Student: What surface does this nanobody cover on its target, a DUF503 domain-containing protein from Gammaproteobacteria?

The target sequence is: MHIAILTLMFSLPGCGSLKEKRQCMGGLHARFGNTPSVAVCESGGRDRHDASEWTFVIVGLSKREVESQCSQIEEKLERTVDARVMNVEREFV

The starting nanobody is: EVQLVESGGGVVQPGGSLRLSCAASGFLAEKPKVYWYRQAAGIERELIASIYKSGTANYVKSVKGRFTISRDNSENTMYLQMNSLRAEDTGLYYCATLLQVPGTVILRLHWGQGTLVTVSS

Modelled complex:
Amino acid sequence: MHIAILTLMFSLPGCGSLKEKRQCMGGLHARFGNTPSVAVCESGGRDRHDASEWTFVIVGLSKREVESQCSQIEEKLERTVDARVMNVEREFV
Amino acid sequence: EVQLVESGGGVVQPGGSLRLSCAASGFLAEKPKVYWYRQAAGIERELIASIYKSGTANYVKSVKGRFTISRDNSENTMYLQMNSLRAEDTGLYYCATLLQVPGTVILRLHWGQGTLVTVSS
């Protein structure tokens, strides 16, 4: 069994409140909540309206599978999230 | 050790075009995903486009339809074709890929020194 940790850092310069940020970023829980092999949370910037850090934990049967899931998550976020992606980091456990 | 060298930046008028190149020493062909980021003065670096080894590309909203990313795995080179340039596209452009931090299992973005794009009349 293999575990990957994928972390993305976002900037939301046009976001004026935590409520507005949660409307932009809250879809991440819903989008990944039906994916049993993936856990997701806001891991940083919870008290910031203009920044956010999100962490995904992915489990799989092979390293290639967890790497592929990391790439798929990144692709979906890059195409759909209403925020600037400032950084990405991966860790394999 | 991997080195990334961006080139092709310059001064261009609004509406103009530039083609950026990213030459990688080492194994660009083995990297599943490579990125272009940009940084305007006084602003943090932001992702603008990425491309998978397969050739599948993704773009942020602000550049979609104007920029085209491509990669030539046999030449260890990635490209960014920028059309319909605007003043807000001015900035330092970086190519990047994830590299393992030595002695760890962590992958972090590594990028070069960048190539400057200036859009002005």
């Amino acid at each position: 069994m293999h575990i990957a940790i994928l972390t993305l850092m976002f900037s939301l310069p046009g976001c004026g409140s935590l409520k507005e940020k949660r409307q932009c970023m809250g879809g991440l829980h819903a989008r990944f909540g039906n994916t049993p092999s993936v856990a997701v949370c806001e891991s940083g910037g919870r008290d910031r309206h203009d920044a956010s850090e999100w962490t995904f934990v992915i489990v799989g049967l092979s390293k290639r599978e967890v790497e592929s899931q990391c790439s798929q998550i990144e692709e979906k976020l890059e195409r759909t999230v209403d925020a600037r992606v400032m950084n990405v980091e991966r860790e394999f456990v | 050790e991997v080195q990334l060298v961006e080139s092709g930046g310059g001064v261009v008028q609004p509406g103009g075009s530039l083609r950026l190149s990213c030459a990688a020493s080492g194994f660009l062909a083995e990297k599943p995903k490579v990125y272009w980021y940009r940084q305007a003065a006084g602003i943090e670096r932001e992702l603008i486009a990425s491309i998978y080894k397969s050739g599948t590309a993704n773009y942020v909203k602000s550049v979609k339809g104007r920029f085209t990313i491509s990669r030539d795995n046999s030449e260890n080179t990635m490209y960014l074709q920028m059309n319909s340039l605007r003043a807000e596209d001015t900035g330092l452009y970086y190519c990047a890929t994830l590299l393992q931090v030595p002695g760890t299992v962590i992958l972090r973005l590594h990028w070069g020194q960048g190539t400057l794009v200036t859009v002005s009349s």

Tutor: It covers a glutamate-rich helix and a neighbouring strand. Numbering runs sequentially along each chain, with no antibody scheme. The binder's CDR1 and CDR2 loops face the target's helix at Ser71, Glu74, Glu75, Glu78 and Arg79, while its framework and CDR3 follow the target's strand from Arg84 to Phe92. Every structure and outcome here comes from prediction, and none from measurement.

Student: Taking the start as the running best, what does S50K in CDR2 do?

Tutor: It brings a large predicted loss. The binder's Ser50 hydrogen-bonds to the target's Glu78. Lysine might seem a natural partner for glutamate, but the mutant cannot be placed reliably on the target. Perhaps the site lacks room for a long side chain. Serine stays.

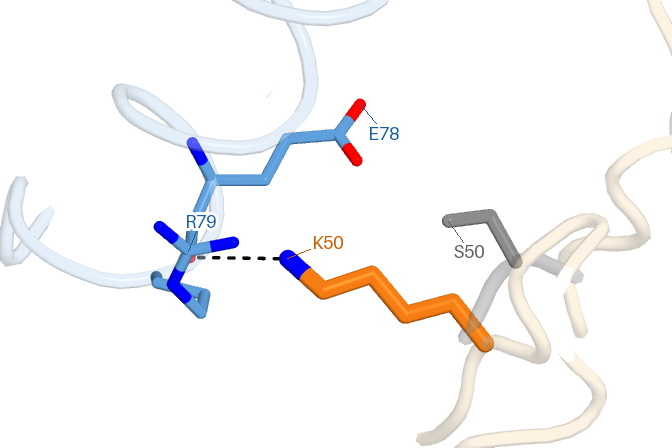
S50K beside target Glu78 and Arg79, with the old side chain gray, the new one orange and the target's residues blue. In every panel, a dashed line is a polar contact in that particular model; some don't hold up in repeat predictions, and the text doesn't count them.

Student: What about L98F, in CDR3?

Tutor: Predicted binding is sharply reduced, so the mutation is dropped. The binder's Leu98 rests against the target's Arg90, and with phenylalanine no dependable complex emerges. Both side chains are hydrophobic, which suggests that the trouble lies in the ring's size or rigidity.

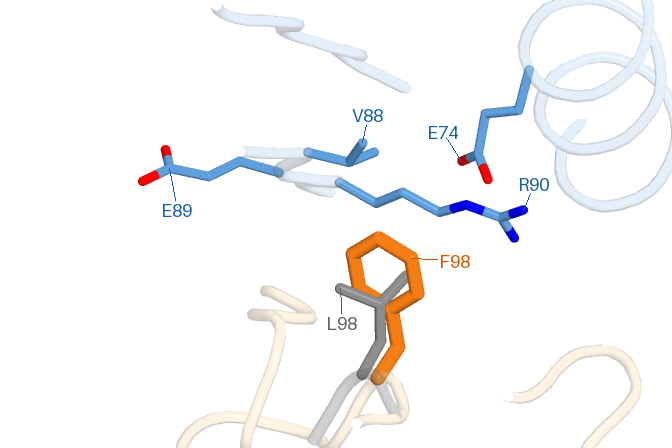
L98F with target Glu74, Val88, Glu89 and Arg90.

Student: And V105M, further along that loop?

Tutor: That is a predicted gain, and the mutant becomes the running best. The binder's Val105 lies against the target's Glu91 and Phe92, with a backbone hydrogen bond to Phe92. Methionine keeps the bond and the packing on Phe92 but leaves Glu91, and the binder's Tyr52 stops leaning on target Ser71. A flexible side chain may fit the aromatic ring better, though the contacts alone don't explain the gain.

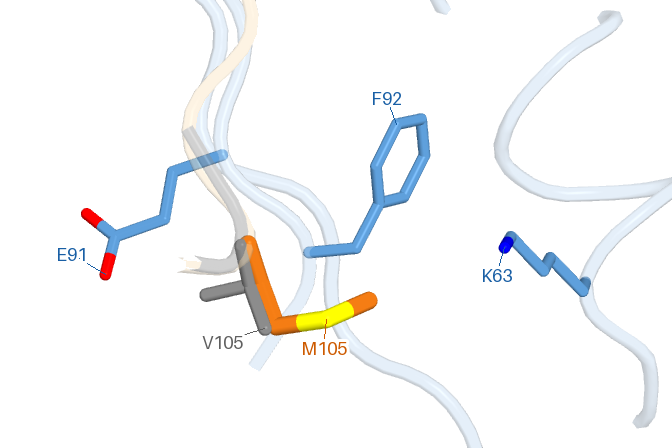
V105M with target Lys63, Glu91 and Phe92.

Student: How does a mutant with both Y35P and L107D fare?

Tutor: It suffers a heavy predicted loss, and neither mutation is kept. In CDR1, Tyr35 hydrogen-bonds to target Glu74 and lies against Glu74 and Val88. In CDR3, Leu107 pairs its backbone with target Arg90 and covers Arg90 and Phe92. Proline removes the phenol and constrains the backbone, while aspartate puts charge into a packing site. With no trustworthy pose for the mutant, either or both could be responsible.

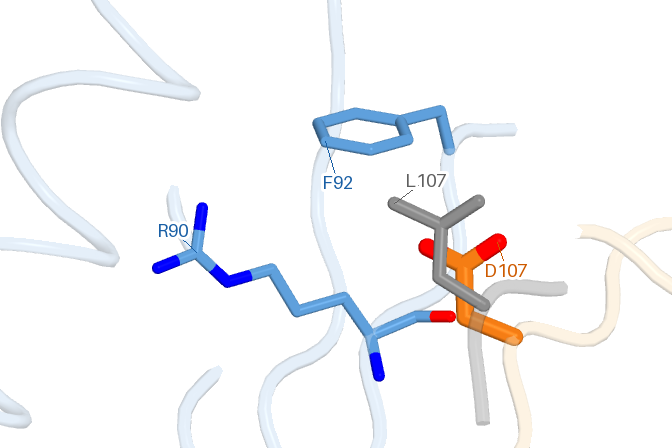
L107D near target Arg90 and Phe92, with the mutant laid onto the earlier design's pose.

Student: What happens with Y35F and S50D together?

Tutor: Predicted binding is greatly reduced, and the running best stands. Phenylalanine lacks the hydroxyl that the binder's Tyr35 offers to target Glu74, and aspartate in place of Ser50 would face target Glu78 with a like charge. Both plausibly suit the acidic helix poorly, but the mutant's placement is uncertain and their effects can't be separated.

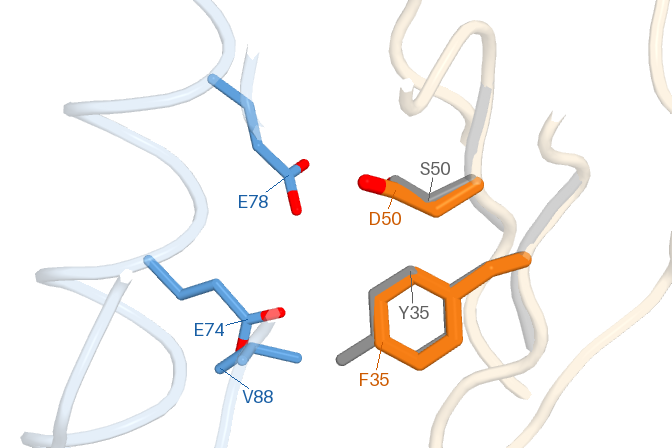
Y35F and S50D overlaid on the earlier design's pose, with target Glu74, Glu78 and Val88.

Student: What does K33T do in CDR1?

Tutor: It gives a predicted loss, so lysine is retained. The binder's Lys33 forms salt bridges with target Glu74 and Glu78, whereas threonine only grazes Ser71. Elsewhere, the binder's Tyr52 trades its hydrogen bond to the target's Ser71 backbone for one to Glu78, Asn58 bonds to the target's Glu75 backbone, and Leu98 reaches target Val88. These adjustments apparently fail to make up for the salt bridges in this mutant.

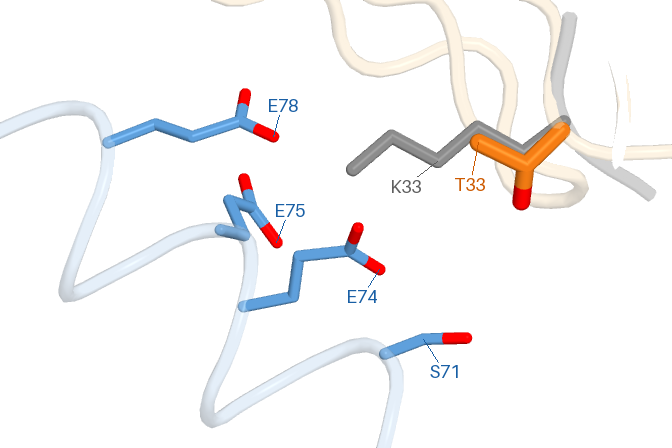
K33T with target Ser71, Glu74, Glu75 and Glu78.

Student: And Y52H in CDR2?

Tutor: Predicted binding is improved, and His52 joins Met105 in the running best. The binder's Tyr52 hydrogen-bonds to the target's Ser71 backbone and to Glu75, against which it also rests. Histidine simply hydrogen-bonds to Ser71. Meanwhile the binder's Lys33 gains a salt bridge with target Glu75, though it also nears the positive Arg90. The smaller polar ring may let the loops settle better against the helix.

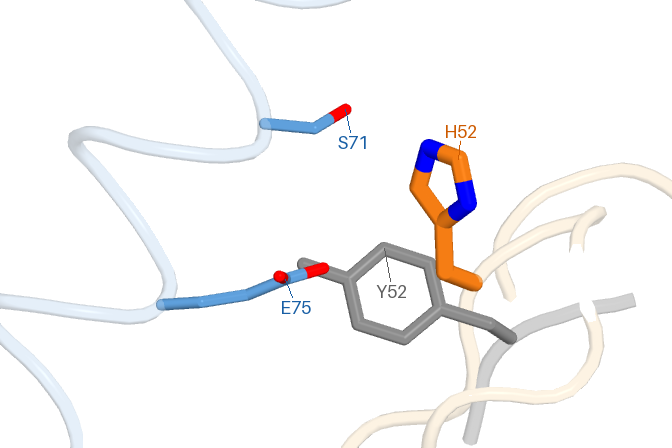
Y52H beside target Ser71 and Glu75.

Student: What comes of pairing L107D with R108H?

Tutor: A large predicted loss, with no reliable bound arrangement, so both are set aside. The binder's Leu107 lies over target Arg90 and Phe92, and its Arg108 lies along target Glu89 in a salt bridge. Aspartate gives up nonpolar surface, and histidine is shorter than arginine and mostly neutral. Both mutants containing L107D fare badly, which casts suspicion on it without isolating it.

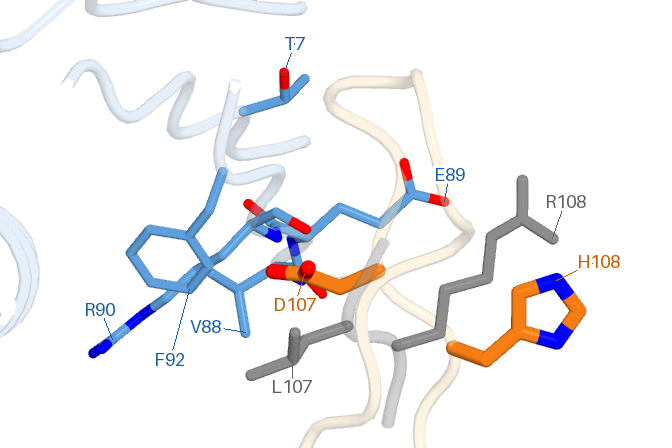
L107D and R108H laid onto the earlier design's pose, near target Glu89, Arg90 and Phe92.

Student: How about I106V in CDR3?

Tutor: Predicted binding is essentially unchanged. Valine sits against the target's Glu89 and Glu91 just as the binder's Ile106 does, so the extra carbon of isoleucine seems to add little. The running best keeps isoleucine.

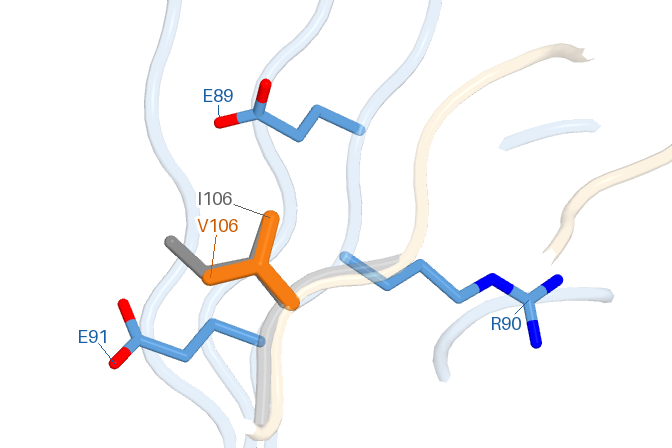
I106V with target Glu89, Arg90 and Glu91.

Student: What if M105V restores the starting residue there?

Tutor: Predicted binding is reduced, and methionine stays. The binder's Val105 regains contact with target Glu91 and keeps both the packing and the backbone bond at Phe92. This agrees with the earlier comparison, now with His52 in the binder: touching more of the target needn't mean a better fit.

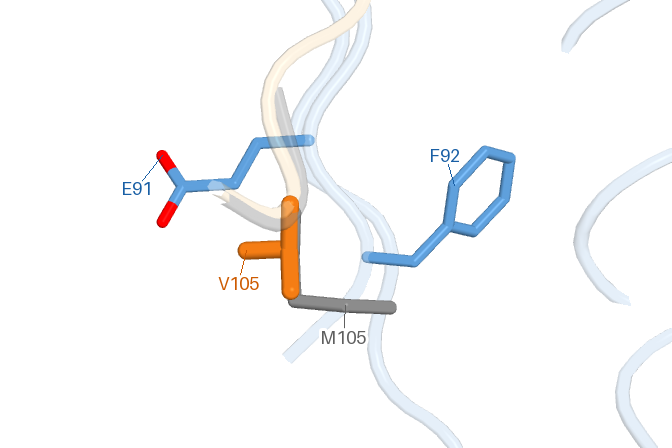
M105V beside target Glu91 and Phe92.

Student: And K33Q combined with N58S?

Tutor: The prediction is about level, so neither is adopted. The binder's Gln33 replaces lysine's salt bridges to target Glu74, Glu75 and Glu78 with hydrogen bonds to Ser71 and Arg90, removing the like charge near Arg90. In CDR2, Ser58 keeps asparagine's bond to the target's Glu75 backbone, loses contact with Arg79 and touches Glu78 without bonding to it. The binder's His52 also settles against target Ser71. Gains and losses may cancel.

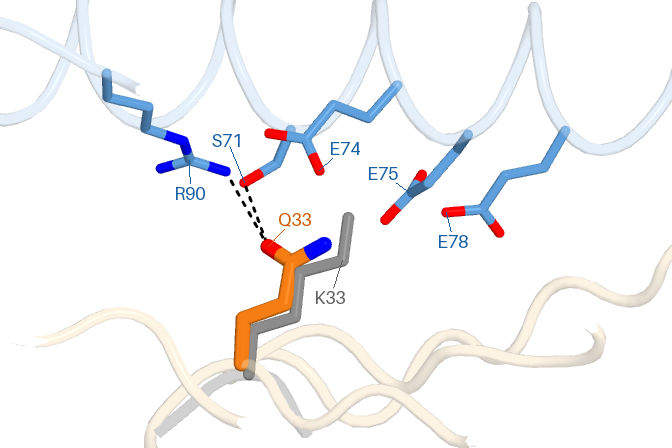
K33Q with target Ser71, Glu74, Glu75, Glu78 and Arg90.

Student: What do K33V and M105N do together?

Tutor: They yield a predicted gain, and both enter the running best. The binder's Val33 gives up the salt bridges and only brushes target Arg90, without lysine's repelling charge. Its Asn105 loses methionine's packing on target Phe92 but keeps the backbone pairing and adds a hydrogen bond to that residue's backbone. The binder's His52 now nestles against target Ser71, Glu74 and Glu75. Any of these shifts could help, so neither mutation can take the credit alone.

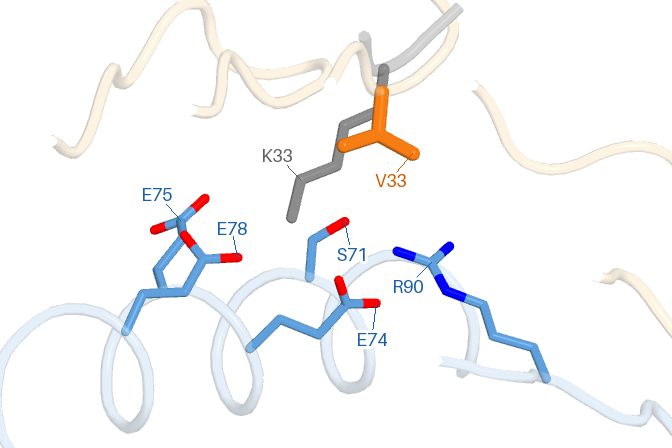
K33V with target Ser71, Glu74, Glu75, Glu78 and Arg90.

Student: How does H52Y with I106T compare?

Tutor: There is no clear predicted change, and the running best holds. The binder's Tyr52 keeps histidine's helix contacts, extends to target Glu78, and hydrogen-bonds to it and to the Glu75 backbone. Its Tyr35 also gains packing against target Glu74. However, Thr106 merely skims the target's Glu89, Arg90 and Glu91, where isoleucine sits closer. A fuller helix contact may offset a looser strand contact.

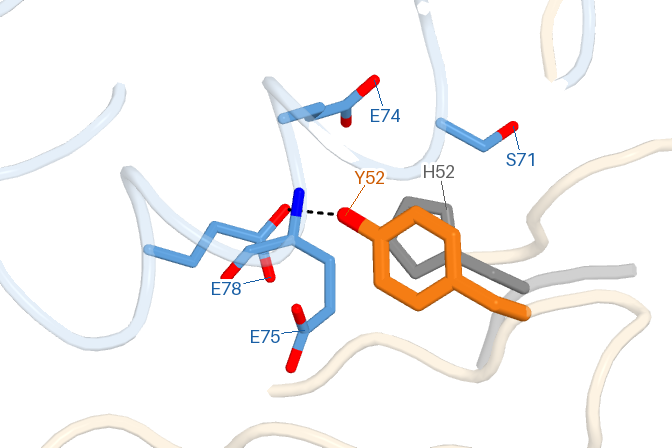
H52Y with target Ser71, Glu74, Glu75 and Glu78.

Student: What about H52L?

Tutor: Predicted binding drops steeply, so histidine remains. The binder's His52 lies among target Ser71, Glu74 and Glu75, and the leucine mutant finds no convincing pose. A purely nonpolar side chain probably suits this patch badly, since it would shield polar groups from water without offering hydrogen bonds.

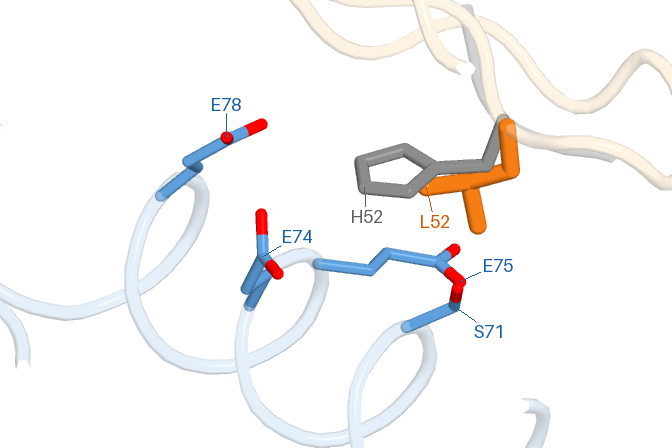
H52L near target Ser71, Glu74, Glu75 and Glu78.

Student: And H52N?

Tutor: That leaves predicted binding about the same, and histidine is kept. The binder's Asn52 exchanges the ring's packing for a hydrogen bond to target Glu75. Its neighbours adjust: the Ser50 backbone bonds to target Glu78, Lys53 forms a salt bridge with target Glu67, Asn58 switches its bond from target Glu78 to Arg79, and Thr56 leaves target Glu75. Polarity appears to matter more here than a ring.

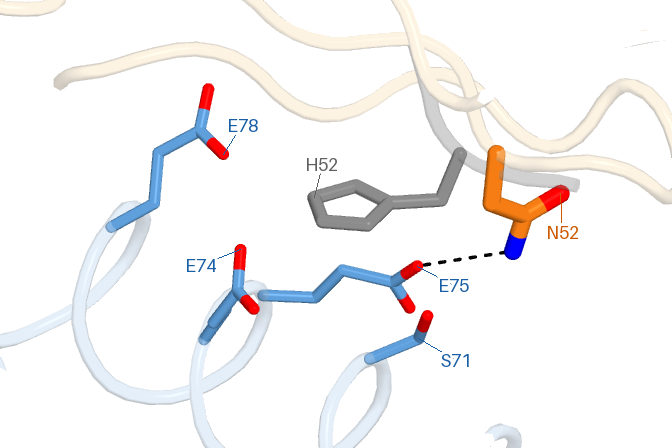
H52N beside target Ser71, Glu74, Glu75 and Glu78.

Student: What does Y35L do?

Tutor: The predicted loss is large, and tyrosine stays. The binder's Tyr35 spans the target's helix and strand, hydrogen-bonding to Glu74 and resting on Val88. The mutant has no well-defined placement, plausibly because leucine has neither the reach nor the hydroxyl to do both jobs.

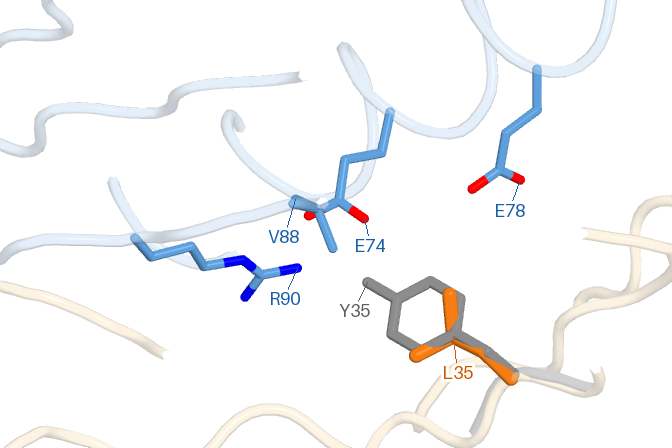
Y35L laid onto the earlier design's pose, with target Glu74, Glu78, Val88 and Arg90.

Student: Which design is best overall?

Tutor: The one carrying K33V, Y52H and V105N relative to the start. Its predicted binding is greatly improved, and its interface is modelled with confidence.

Its sequence is: EVQLVESGGGVVQPGGSLRLSCAASGFLAEKPVVYWYRQAAGIERELIASIHKSGTANYVKSVKGRFTISRDNSENTMYLQMNSLRAEDTGLYYCATLLQVPGTNILRLHWGQGTLVTVSS

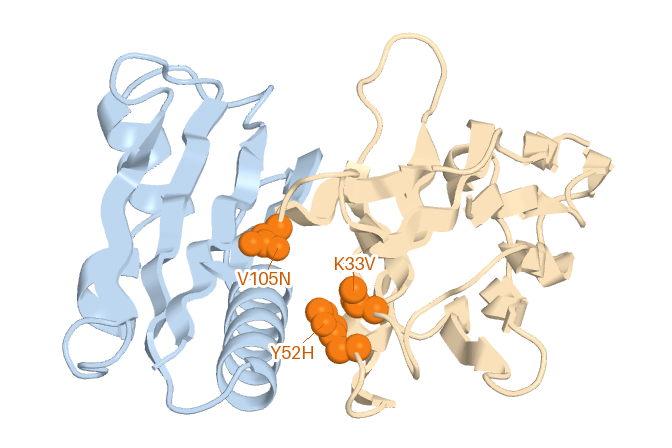
The whole final complex, with the target pale blue, the binder pale orange and the side chains that differ from the start as orange spheres.

Student: So what does this target want from a binder?

Tutor: Along the helix, the predictions favor neutral, hydrogen-bonding side chains: Tyr35 for target Glu74, the small Ser50 for target Glu78, and histidine or asparagine at binder position 52. Salt bridges from position 33 appear dispensable in some combinations, although threonine alone is a predicted loss and valine is favored only as tested, alongside Asn105.

Along the strand, they favor CDR3 backbone pairing, from Asn105 to target Phe92 and from Leu107 to target Arg90, supported by Leu98, isoleucine or valine at 106, and Arg108 opposite target Glu89. The framework also meets the strand, with Tyr37 at target Met86, Glu46 at Arg84 and Leu47 at Val85, though no mutant tests these.

The predictions disfavor lysine at binder position 50, phenylalanine at 98, and leucine at 35 or 52. Aspartate at 50 or 107, proline or phenylalanine at 35, and histidine at 108 also look risky, but that evidence comes only from paired mutations.